Mutating an antibody Fv against a RusA family endonuclease

A lone aspartate lay among lysines and hydrophobic side chains at the binding site on the target, a RusA family crossover junction endodeoxyribonuclease from Peptostreptococcaceae. Every structure and binding outcome here was computed, and none was measured.

Target sequence: MRKVKFKIATPVVAKQRPRLGKNGHIYTPTETKVFEQICKLSYKDYYFDKEYIAVKIKFLFEVPKSYSNKKREEALKGNIRPTKADIDNYIKSVLDGLNGVAWSDDRYITAIMAEKVFAEKSEVIVEIENIA

Starting Fv: VH: DVQLQESGPSLVKPSQTLSLTCSVTGDSITFDPWSWIRKFPGNRLEYMGYVGYSGSTGYNPSLKSRISITRDTSKNQYYLDLNSVTTEDTATYYCANDVSGYWGQGTLVTVSA VL: DIVLTQSPATLSVTPGNSVSLSCRASQSIMYGLHWYQQKSHESPRLLIKYATIRESGIPSRFSGSGSGTDFTLSINSVETEDFGMYFCQQVLNPHYTFGGGTKLEIK

A model of the two together, with the target as the first chain:
């Protein structure tokens, strides 16, 4: 059994659909490309080559400064959760950034769990474990 | 709060092994890579290597096979062994989680006869 | 090996003025550059990660720019507490080399 746990020390960027530019060209927003590079640069561990794996992802979002002290306490306890973007778009951006870097191919991911929570600091926590 | 503290000898003789311990409090070393970095006289920084969550290591090629970084997760400690030291290994040694920006205070190690 | 060349080696500035510090990589490192400050008798302090992202708790007068091979750390309206050494580090390839540093000193 091999398990890896690491962080991507930056706010997550959701995977955005390609956009039609004013000149008719299709493009992917630059923020998505930069986030995927940061995922790649954050990984400094074992390469899961053609191994069945389970992936856990925890998306941490800094509590907005506009929250009252009471609302901040509830957010940090997990009683208030981030709702701004669909979690599947966050999952996709992390998986695309780590594909071919942490593992050989997304097809070997046979289980995935993810959550969005408020925290003191915006970052992404990732766990990878092979399935025996 | 996360704190890192280096410990070990401040004086090592040439040809011996330099052994340092990093004690981590406030977070688990079973998370992220954990690194050793040294600063030579004259303010030059050198990344020495890391140990990852899985126990995987990555070492600076200039240190060849002289370096070993290990960990003891039950004690929340990780270690540096640098073999066959010379006076050129005199430096301030830091343990760090440079992804998260946590650094120890540093410990000066002098290699001298 | 990826070589980082920092310039200038020493930069003298009057508090209140703005400065820019350069780090140039021998090959493209994309956004894989960190900037550190180190004052005398202190540990390095991470300022900017991945070329442009300010670390939490770092004053807004610090900013990073660049990608590829040319990177800049900018300090707007230098304060007396900003004097010390500044290092860049590449985080693309293992052994994650550091630049030689820039000393920021009072003019």
């Amino acid at each position: 059994m091999r398990k890896v746990k690491f962080k991507i020390a930056t706010p997550v960027v959701a995977k955005q659909r390609p956009r039609l530019g004013k000149n008719g060209h299709i493009y992917t927003p630059t923020e998505t490309k930069v986030f995927e590079q940061i995922c790649k640069l954050s990984y400094k561990d074992y390469y899961f080559d053609k191994e069945y794996i389970a992936v856990k992802i925890k998306f941490l979002f800094e509590v907005p400064k506009s929250y009252s002290n009471k609302k901040r306490e509830e957010a940090l306890k997990g009683n208030i959760r981030p709702t701004k973007a669909d979690i599947d778009n966050y999952i996709k951006s992390v998986l695309d950034g780590l594909n071919g870097v942490a593992w050989s191919d997304d097809r070997y991911i046979t289980a995935i769990m993810a959550e969005k929570v408020f925290a003191e600091k915006s970052e992404v926590i990732v766990e990878i474990e092979n399935i025996a | 709060d996360v704190q890192l503290q280096e410990s070990g000898p401040s004086l090592v003789k040439p040809s011996q092994t330099l052994s340092l311990t990093c004690s981590v409090t406030g977070d688990s070393i079973t998370f992220d890579p954990w690194s050793w970095i040294r600063k030579f006289p004259g303010n030059r920084l050198e990344y020495m290597g890391y140990v990852g969550y899985s126990g995987s290591t990555g070492y600076n090629p200039s240190l060849k096979s002289r370096i070993s970084i290990t960990r003891d997760t039950s004690k929340n400690q990780y270690y540096l062994d640098l073999n066959s030291v010379t006076t050129e290994d005199t430096a301030t040694y830091y343990c760090a989680n440079d992804v998260s920006g946590y650094w120890g205070q540093g410990t000066l190690v002098t290699v001298s006869a | 090996d990826i070589v980082l060349t920092q310039s200038p080696a020493t930069l003298s500035v009057t508090p209140g003025n703005s400065v820019s510090l350069s780090c140039r990589a021998s090959q493209s490192i994309m956004y894989g550059l960190h900037w550190y400050q180190q004052k005398s008798h202190e540990s390095p302090r991470l300022l900017i990660k991945y070329a442009t992202i300010r670390e939490s708790g770092i004053p807004s007068r610090f900013s990073g720019s660049g990608s590829g091979t040319d990177f800049t750390l900018s300090i707007n309206s230098v304060e007396t507490e900003d004097f010390g050494m500044y290092f860049c580090q590449q985080v693309l390839n293992p052994h994650y080399t550091f630049g030689g540093g820039t000393k920021l000193e009072i003019k």

Numbering is sequential along each chain. Antibody residues and mutations carry the label VH or VL, and unlabelled residues belong to the target. Each mutant was made from, and compared with, the best design so far.

Mutant 1. VL p.Gly32Pro was predicted to diminish binding sharply and was discarded. The glycine, in CDR-L1, had only grazed the helical Leu41, and the mutant could not be placed reliably on the target. Proline restricts the backbone and adds bulk, either of which might have disturbed this loop.

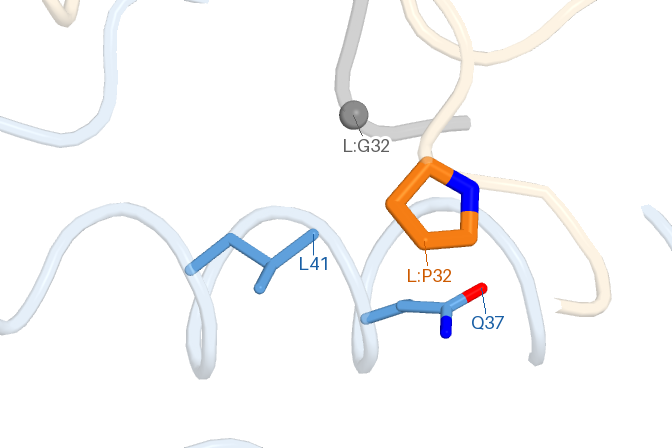
VL p.Gly32Pro near Gln37 and Leu41, with the old side chain in gray, the new one in orange and target residues in blue. Only one of the repeated predictions is pictured each time, with dashes for its possible hydrogen bonds; the discussion ignores those that don't recur across predictions.

Mutant 2. VH p.Tyr50Lys underperformed in silico and was dropped. The CDR-H2 tyrosine had packed against Lys44, whereas the mutant gave no dependable model. An aromatic ring can cradle a lysine side chain; a second lysine presumably lost that fit and brought like charges together.

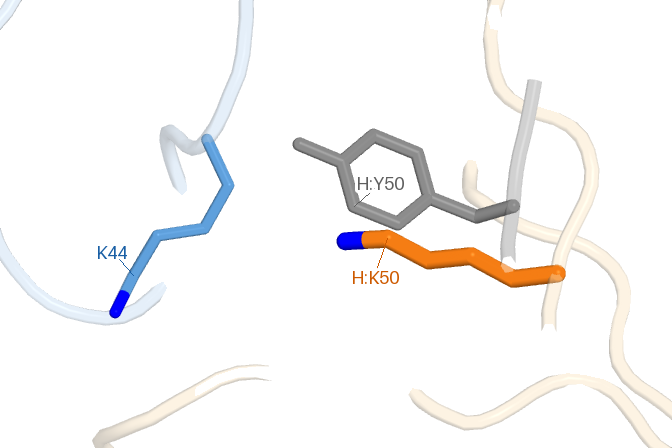
VH p.Tyr50Lys beside Lys44.

Mutant 3. With VH p.Tyr50Phe/p.Tyr53Trp and VL p.Gly32Ala, computed binding went down steeply, so the starting design stayed. VH Tyr53 had lain along the strand from Lys3 to Lys5 and formed a backbone hydrogen bond with Asp45. No credible complex emerged. The missing hydroxyl, the larger ring and the added methyl could not be judged separately.

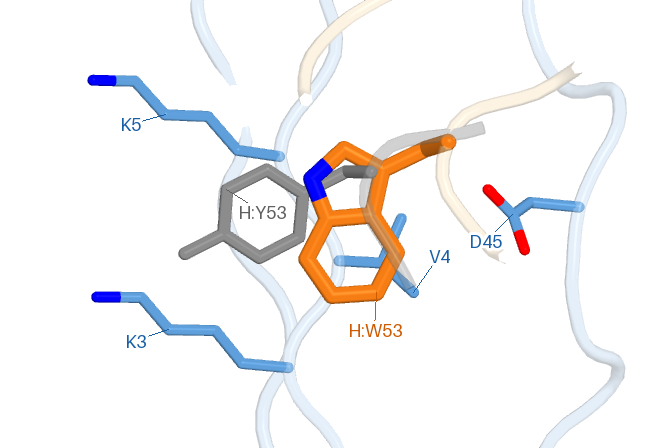
VH p.Tyr53Trp with Lys3, Val4, Lys5 and Asp45.

Mutant 4. VH p.Pro33Asp was predicted to destabilize the complex severely and was rejected. The CDR-H1 proline had rested against Lys44, and without it the binding mode was uncertain. Although aspartate can pair with lysine, the ring's nonpolar surface or its hold on the loop probably mattered more.

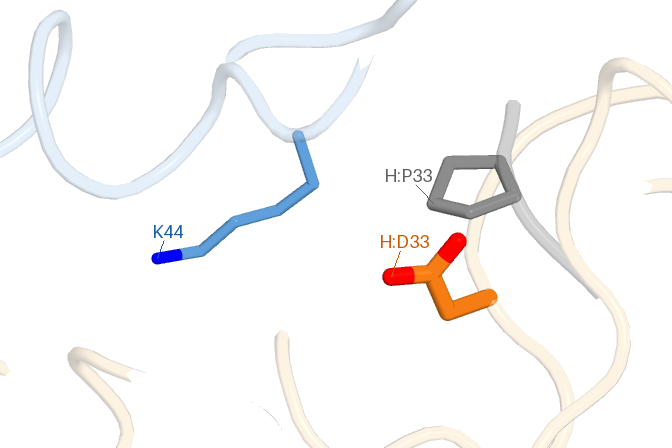
VH p.Pro33Asp next to Lys44.

Mutant 5. VL p.Tyr31Met/p.Ile53Trp left computed binding about the same and was not adopted. In CDR-L1, methionine only brushed Val34 and Gln37, where tyrosine had packed. In CDR-L2, tryptophan packed on Thr10, Pro11 and Ile38, where isoleucine had made little contact. VH Val99 also reached Lys7, and VL Tyr50 reached Thr10. The gains and losses may have cancelled.

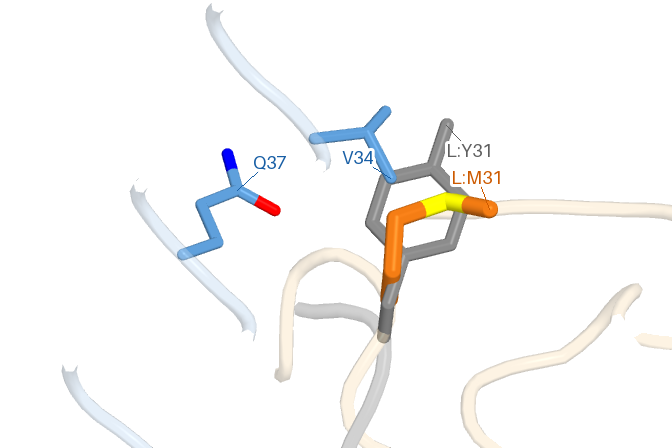
VL p.Tyr31Met facing Val34 and Gln37.

Mutant 6. VH p.Phe31Leu/p.Ser54Glu was predicted to bind much worse and was set aside. The CDR-H1 phenylalanine had covered Lys5, Lys7 and Ile125, while the CDR-H2 serine had hydrogen-bonded to Asp45 through both backbone and side chain. The mutant lacked a trustworthy model. Repulsion between glutamate and Asp45 was plausible, but neither mutation was tested alone.

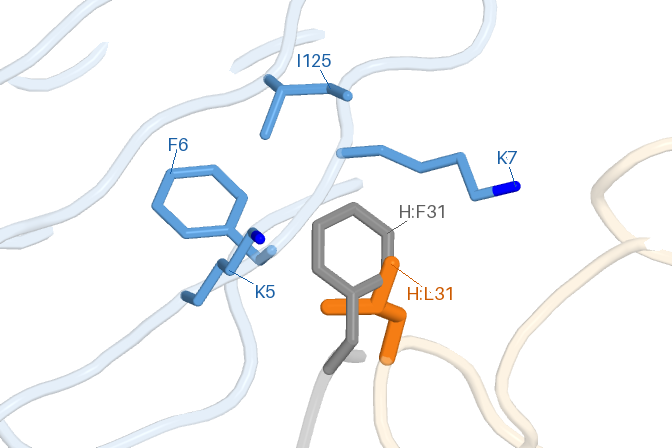
VH p.Phe31Leu with Lys5, Phe6, Lys7 and Ile125.

Mutant 7. Computed binding went down with VL p.Tyr50Asn, and the tyrosine was kept. From CDR-L2, it had packed on Ile38 and Leu41 and hydrogen-bonded to Ser42. The mutant's position could not be established. Asparagine can form hydrogen bonds, but was probably too short and polar to cover this helical patch.

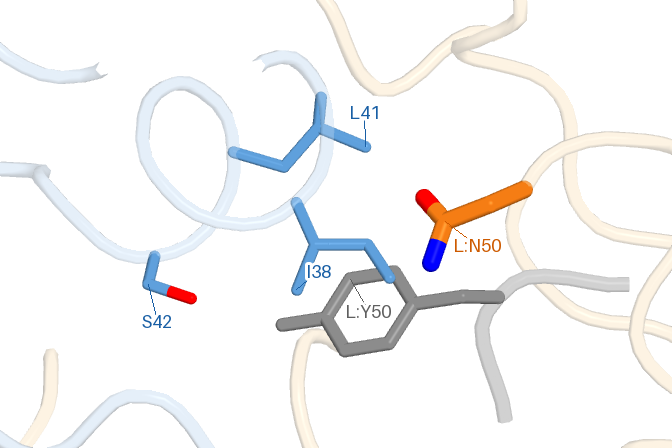
VL p.Tyr50Asn opposite Ile38, Leu41 and Ser42.

Mutant 8. VH p.Thr30Asp/p.Phe31Thr/p.Gly52Thr was predicted to boost binding and became the best design so far. VH Asp30 packed on Lys5 and formed a salt bridge with it, where threonine had hardly reached. VH Thr31 still packed on Lys5 and Lys7 but gave up Ile125. VH Thr52 replaced a glancing contact with packing and a hydrogen bond to Asp45, although VH Tyr53 lost its backbone bond there. The new polar pairings may have outweighed the losses, but no single mutation could be credited.

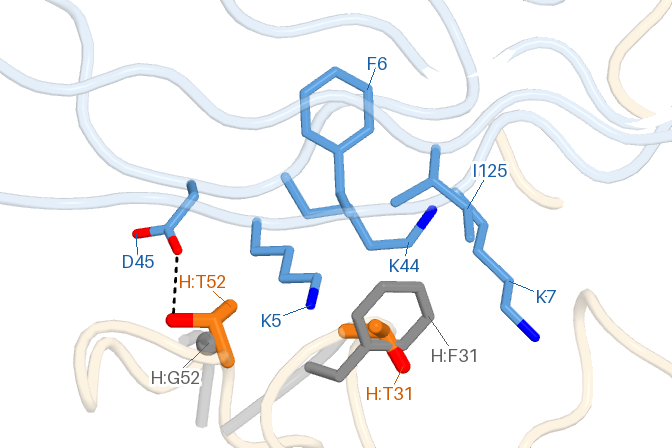
VH p.Phe31Thr/p.Gly52Thr with Lys5, Lys7, Lys44, Asp45 and Ile125.

Mutant 9. VL p.Met30Tyr performed much like its parent in silico and was not retained. The CDR-L1 methionine had packed on Leu41 in the parent, and the tyrosine packed on Gln37 instead. Trading one contact for another on the same helix apparently made little difference.

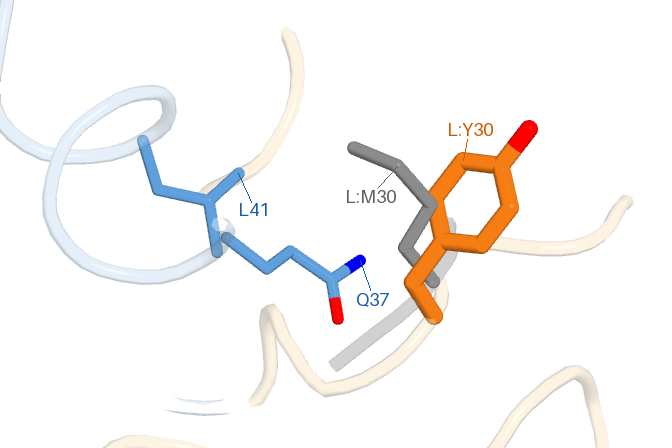
VL p.Met30Tyr near Gln37 and Leu41.

Mutant 10. VH p.Tyr50Thr/p.Ser54Ile underperformed badly in silico and went no further. It removed both the ring that had met Lys44 and a hydroxyl that had bonded to Asp45, and no convincing complex was found. Either loss could have been responsible, since threonine offers little packing surface and isoleucine's side chain cannot hydrogen-bond.

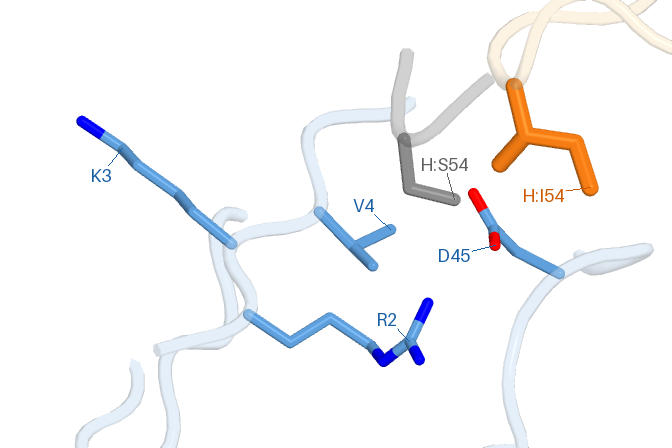
VH p.Ser54Ile with Arg2, Lys3, Val4 and Asp45.

Mutant 11. Computed binding went up with VH p.Ser100Gly, which was carried forward. The CDR-H3 serine had been only in marginal contact with Lys7, Ala9 and Lys121, and glycine made no lasting contact. Elsewhere, however, VH Asp98 gained a salt bridge with Lys44, VL Tyr96 hydrogen-bonded to that lysine, and VH Val99 packed on Ala9. The smaller, more flexible residue may have let its neighbors settle against the target.

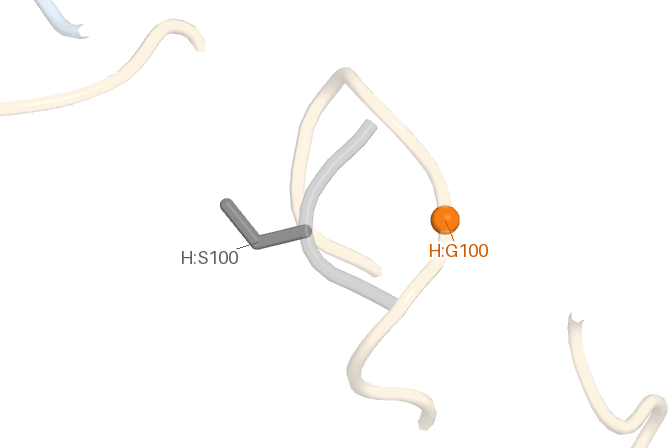
VH p.Ser100Gly, with the old binder laid onto the new pose and no target residue close enough to draw.

Mutant 12. VL p.Gly32Lys/p.Lys49Arg was predicted to destabilize the complex greatly and was abandoned. The framework lysine had hydrogen-bonded to the backbone of Ala9, and the glycine had sat just within reach of Leu41. No reliable arrangement remained. All three replacements of VL Gly32 had now accompanied large predicted losses, suggesting little room there, although the bulkier arginine might also have contributed.

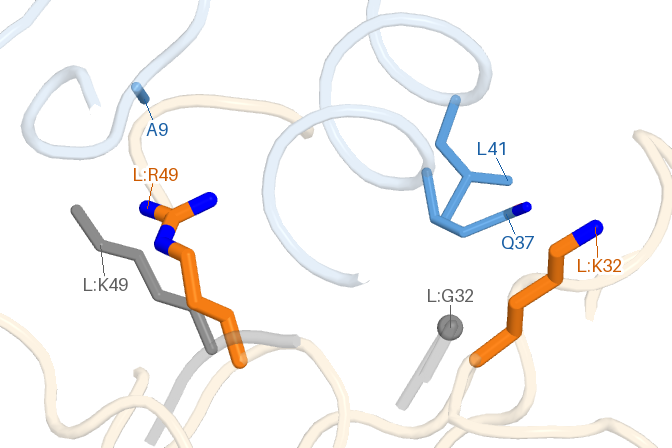
VL p.Gly32Lys/p.Lys49Arg with Ala9, Gln37 and Leu41.

Mutant 13. VH p.Tyr53Ser with VL p.Leu92Ala outperformed the best design so far in silico and replaced it. Where tyrosine had packed from Lys3 to Lys5, serine kept the packing on Lys5 and hydrogen-bonded to both its backbone and Asp45. In CDR-L3, alanine only skimmed Leu41, as leucine had in the parent. A small hydroxyl linking strand and loop offered the likelier explanation, but the two mutations were not separated.

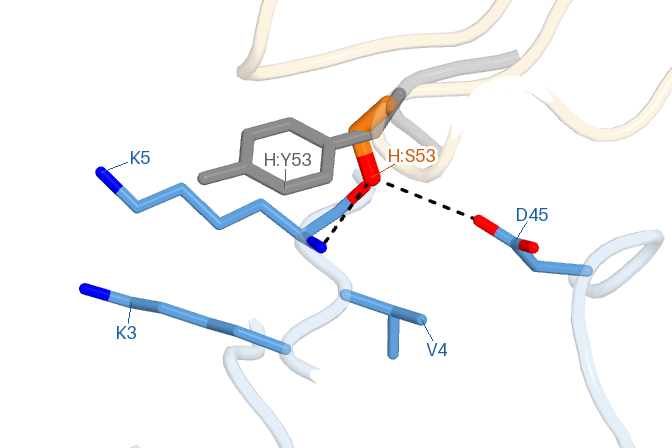
VH p.Tyr53Ser among Lys3, Val4, Lys5 and Asp45.

Mutant 14. VH p.Ser54Asp/p.Val99Tyr with VL p.Ile53Gln was predicted to bind worse and was not kept. VH Asp54 gained a salt bridge with Arg2, but exchanged the serine's hydrogen bonds to Asp45 for a nearby like charge. VH Tyr99 packed on Ala9, as valine had, and VL Gln53 added a hydrogen bond to Thr10. The bonds from VH Ser56 to Asp45 and from VL Tyr50 to Ser42 disappeared. Disruption around Asp45 probably outweighed the gains.

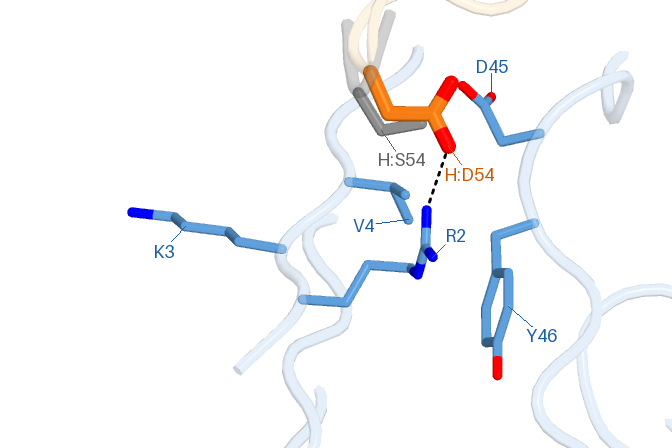
VH p.Ser54Asp with Arg2, Val4, Asp45 and Tyr46.

Mutant 15. VH p.Ser54Asn with VL p.Ile53Gly was predicted to diminish binding greatly and was discarded. Asparagine kept the backbone bond to Asp45 and packed on Val4, but lacked the serine's side-chain bond. VL Gly53 lost the isoleucine's faint contacts with Thr10 and Ile38, and VH Thr52 no longer packed on Lys44. These modest changes did not fully explain so large a drop. Still, every mutant lacking VH Ser54 had underperformed in silico, always with other mutations present.

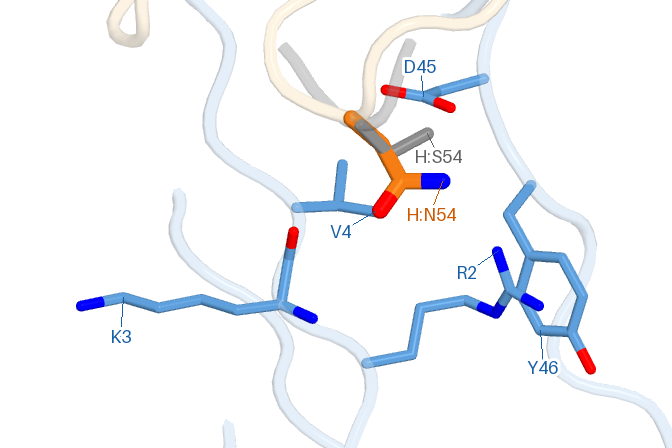
VH p.Ser54Asn with Arg2, Val4, Asp45 and Tyr46.

The best design overall was mutant 13, carrying VH p.Thr30Asp/p.Phe31Thr/p.Gly52Thr/p.Tyr53Ser/p.Ser100Gly and VL p.Leu92Ala. It had a confidently modelled interface and was predicted to bind far better than the starting Fv.

Final Fv: VH: DVQLQESGPSLVKPSQTLSLTCSVTGDSIDTDPWSWIRKFPGNRLEYMGYVTSSGSTGYNPSLKSRISITRDTSKNQYYLDLNSVTTEDTATYYCANDVGGYWGQGTLVTVSA VL: DIVLTQSPATLSVTPGNSVSLSCRASQSIMYGLHWYQQKSHESPRLLIKYATIRESGIPSRFSGSGSGTDFTLSINSVETEDFGMYFCQQVANPHYTFGGGTKLEIK

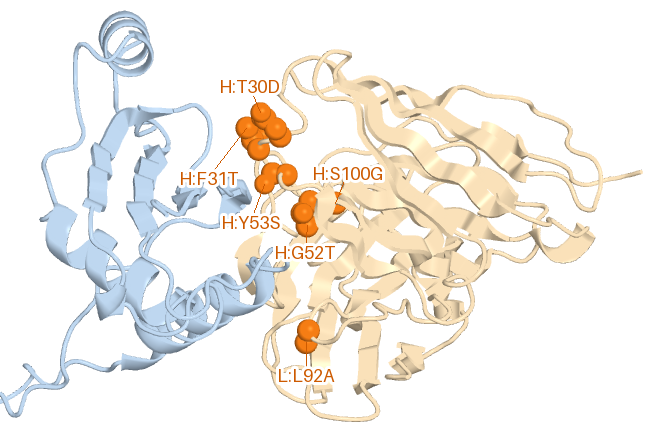
The final complex, with the target in pale blue, the Fv in pale orange and side chains that differ from the start as orange spheres.

Against this target, the predictions favored small hydroxyl side chains around Asp45, supplied by VH Thr52, Ser53, Ser54 and Ser56. At Lys44 they favored rings, from VH Pro33, VH Tyr50 and VL Tyr96, with a salt bridge from VH Asp98. Carboxylates suited the other lysines too: VH Asp27 paired with Lys7 and VL Glu55 with Lys121, although the bridge from VH Asp30 to Lys5 was absent from the final model. On the helix, VL Tyr50 supplied both a ring for Ile38 and Leu41 and a hydroxyl for Ser42, while VL Met30 and Tyr31 appeared more tolerant of change. Glycine was favored at VH position 100 and VL position 32.

The predictions argued against lysine at VH position 50, aspartate at VH position 33, asparagine at VL position 50 and proline at VL position 32. Less conclusively, they disfavored any other side chain at that last position, and any acidic or larger replacement for VH Ser54 beside Asp45.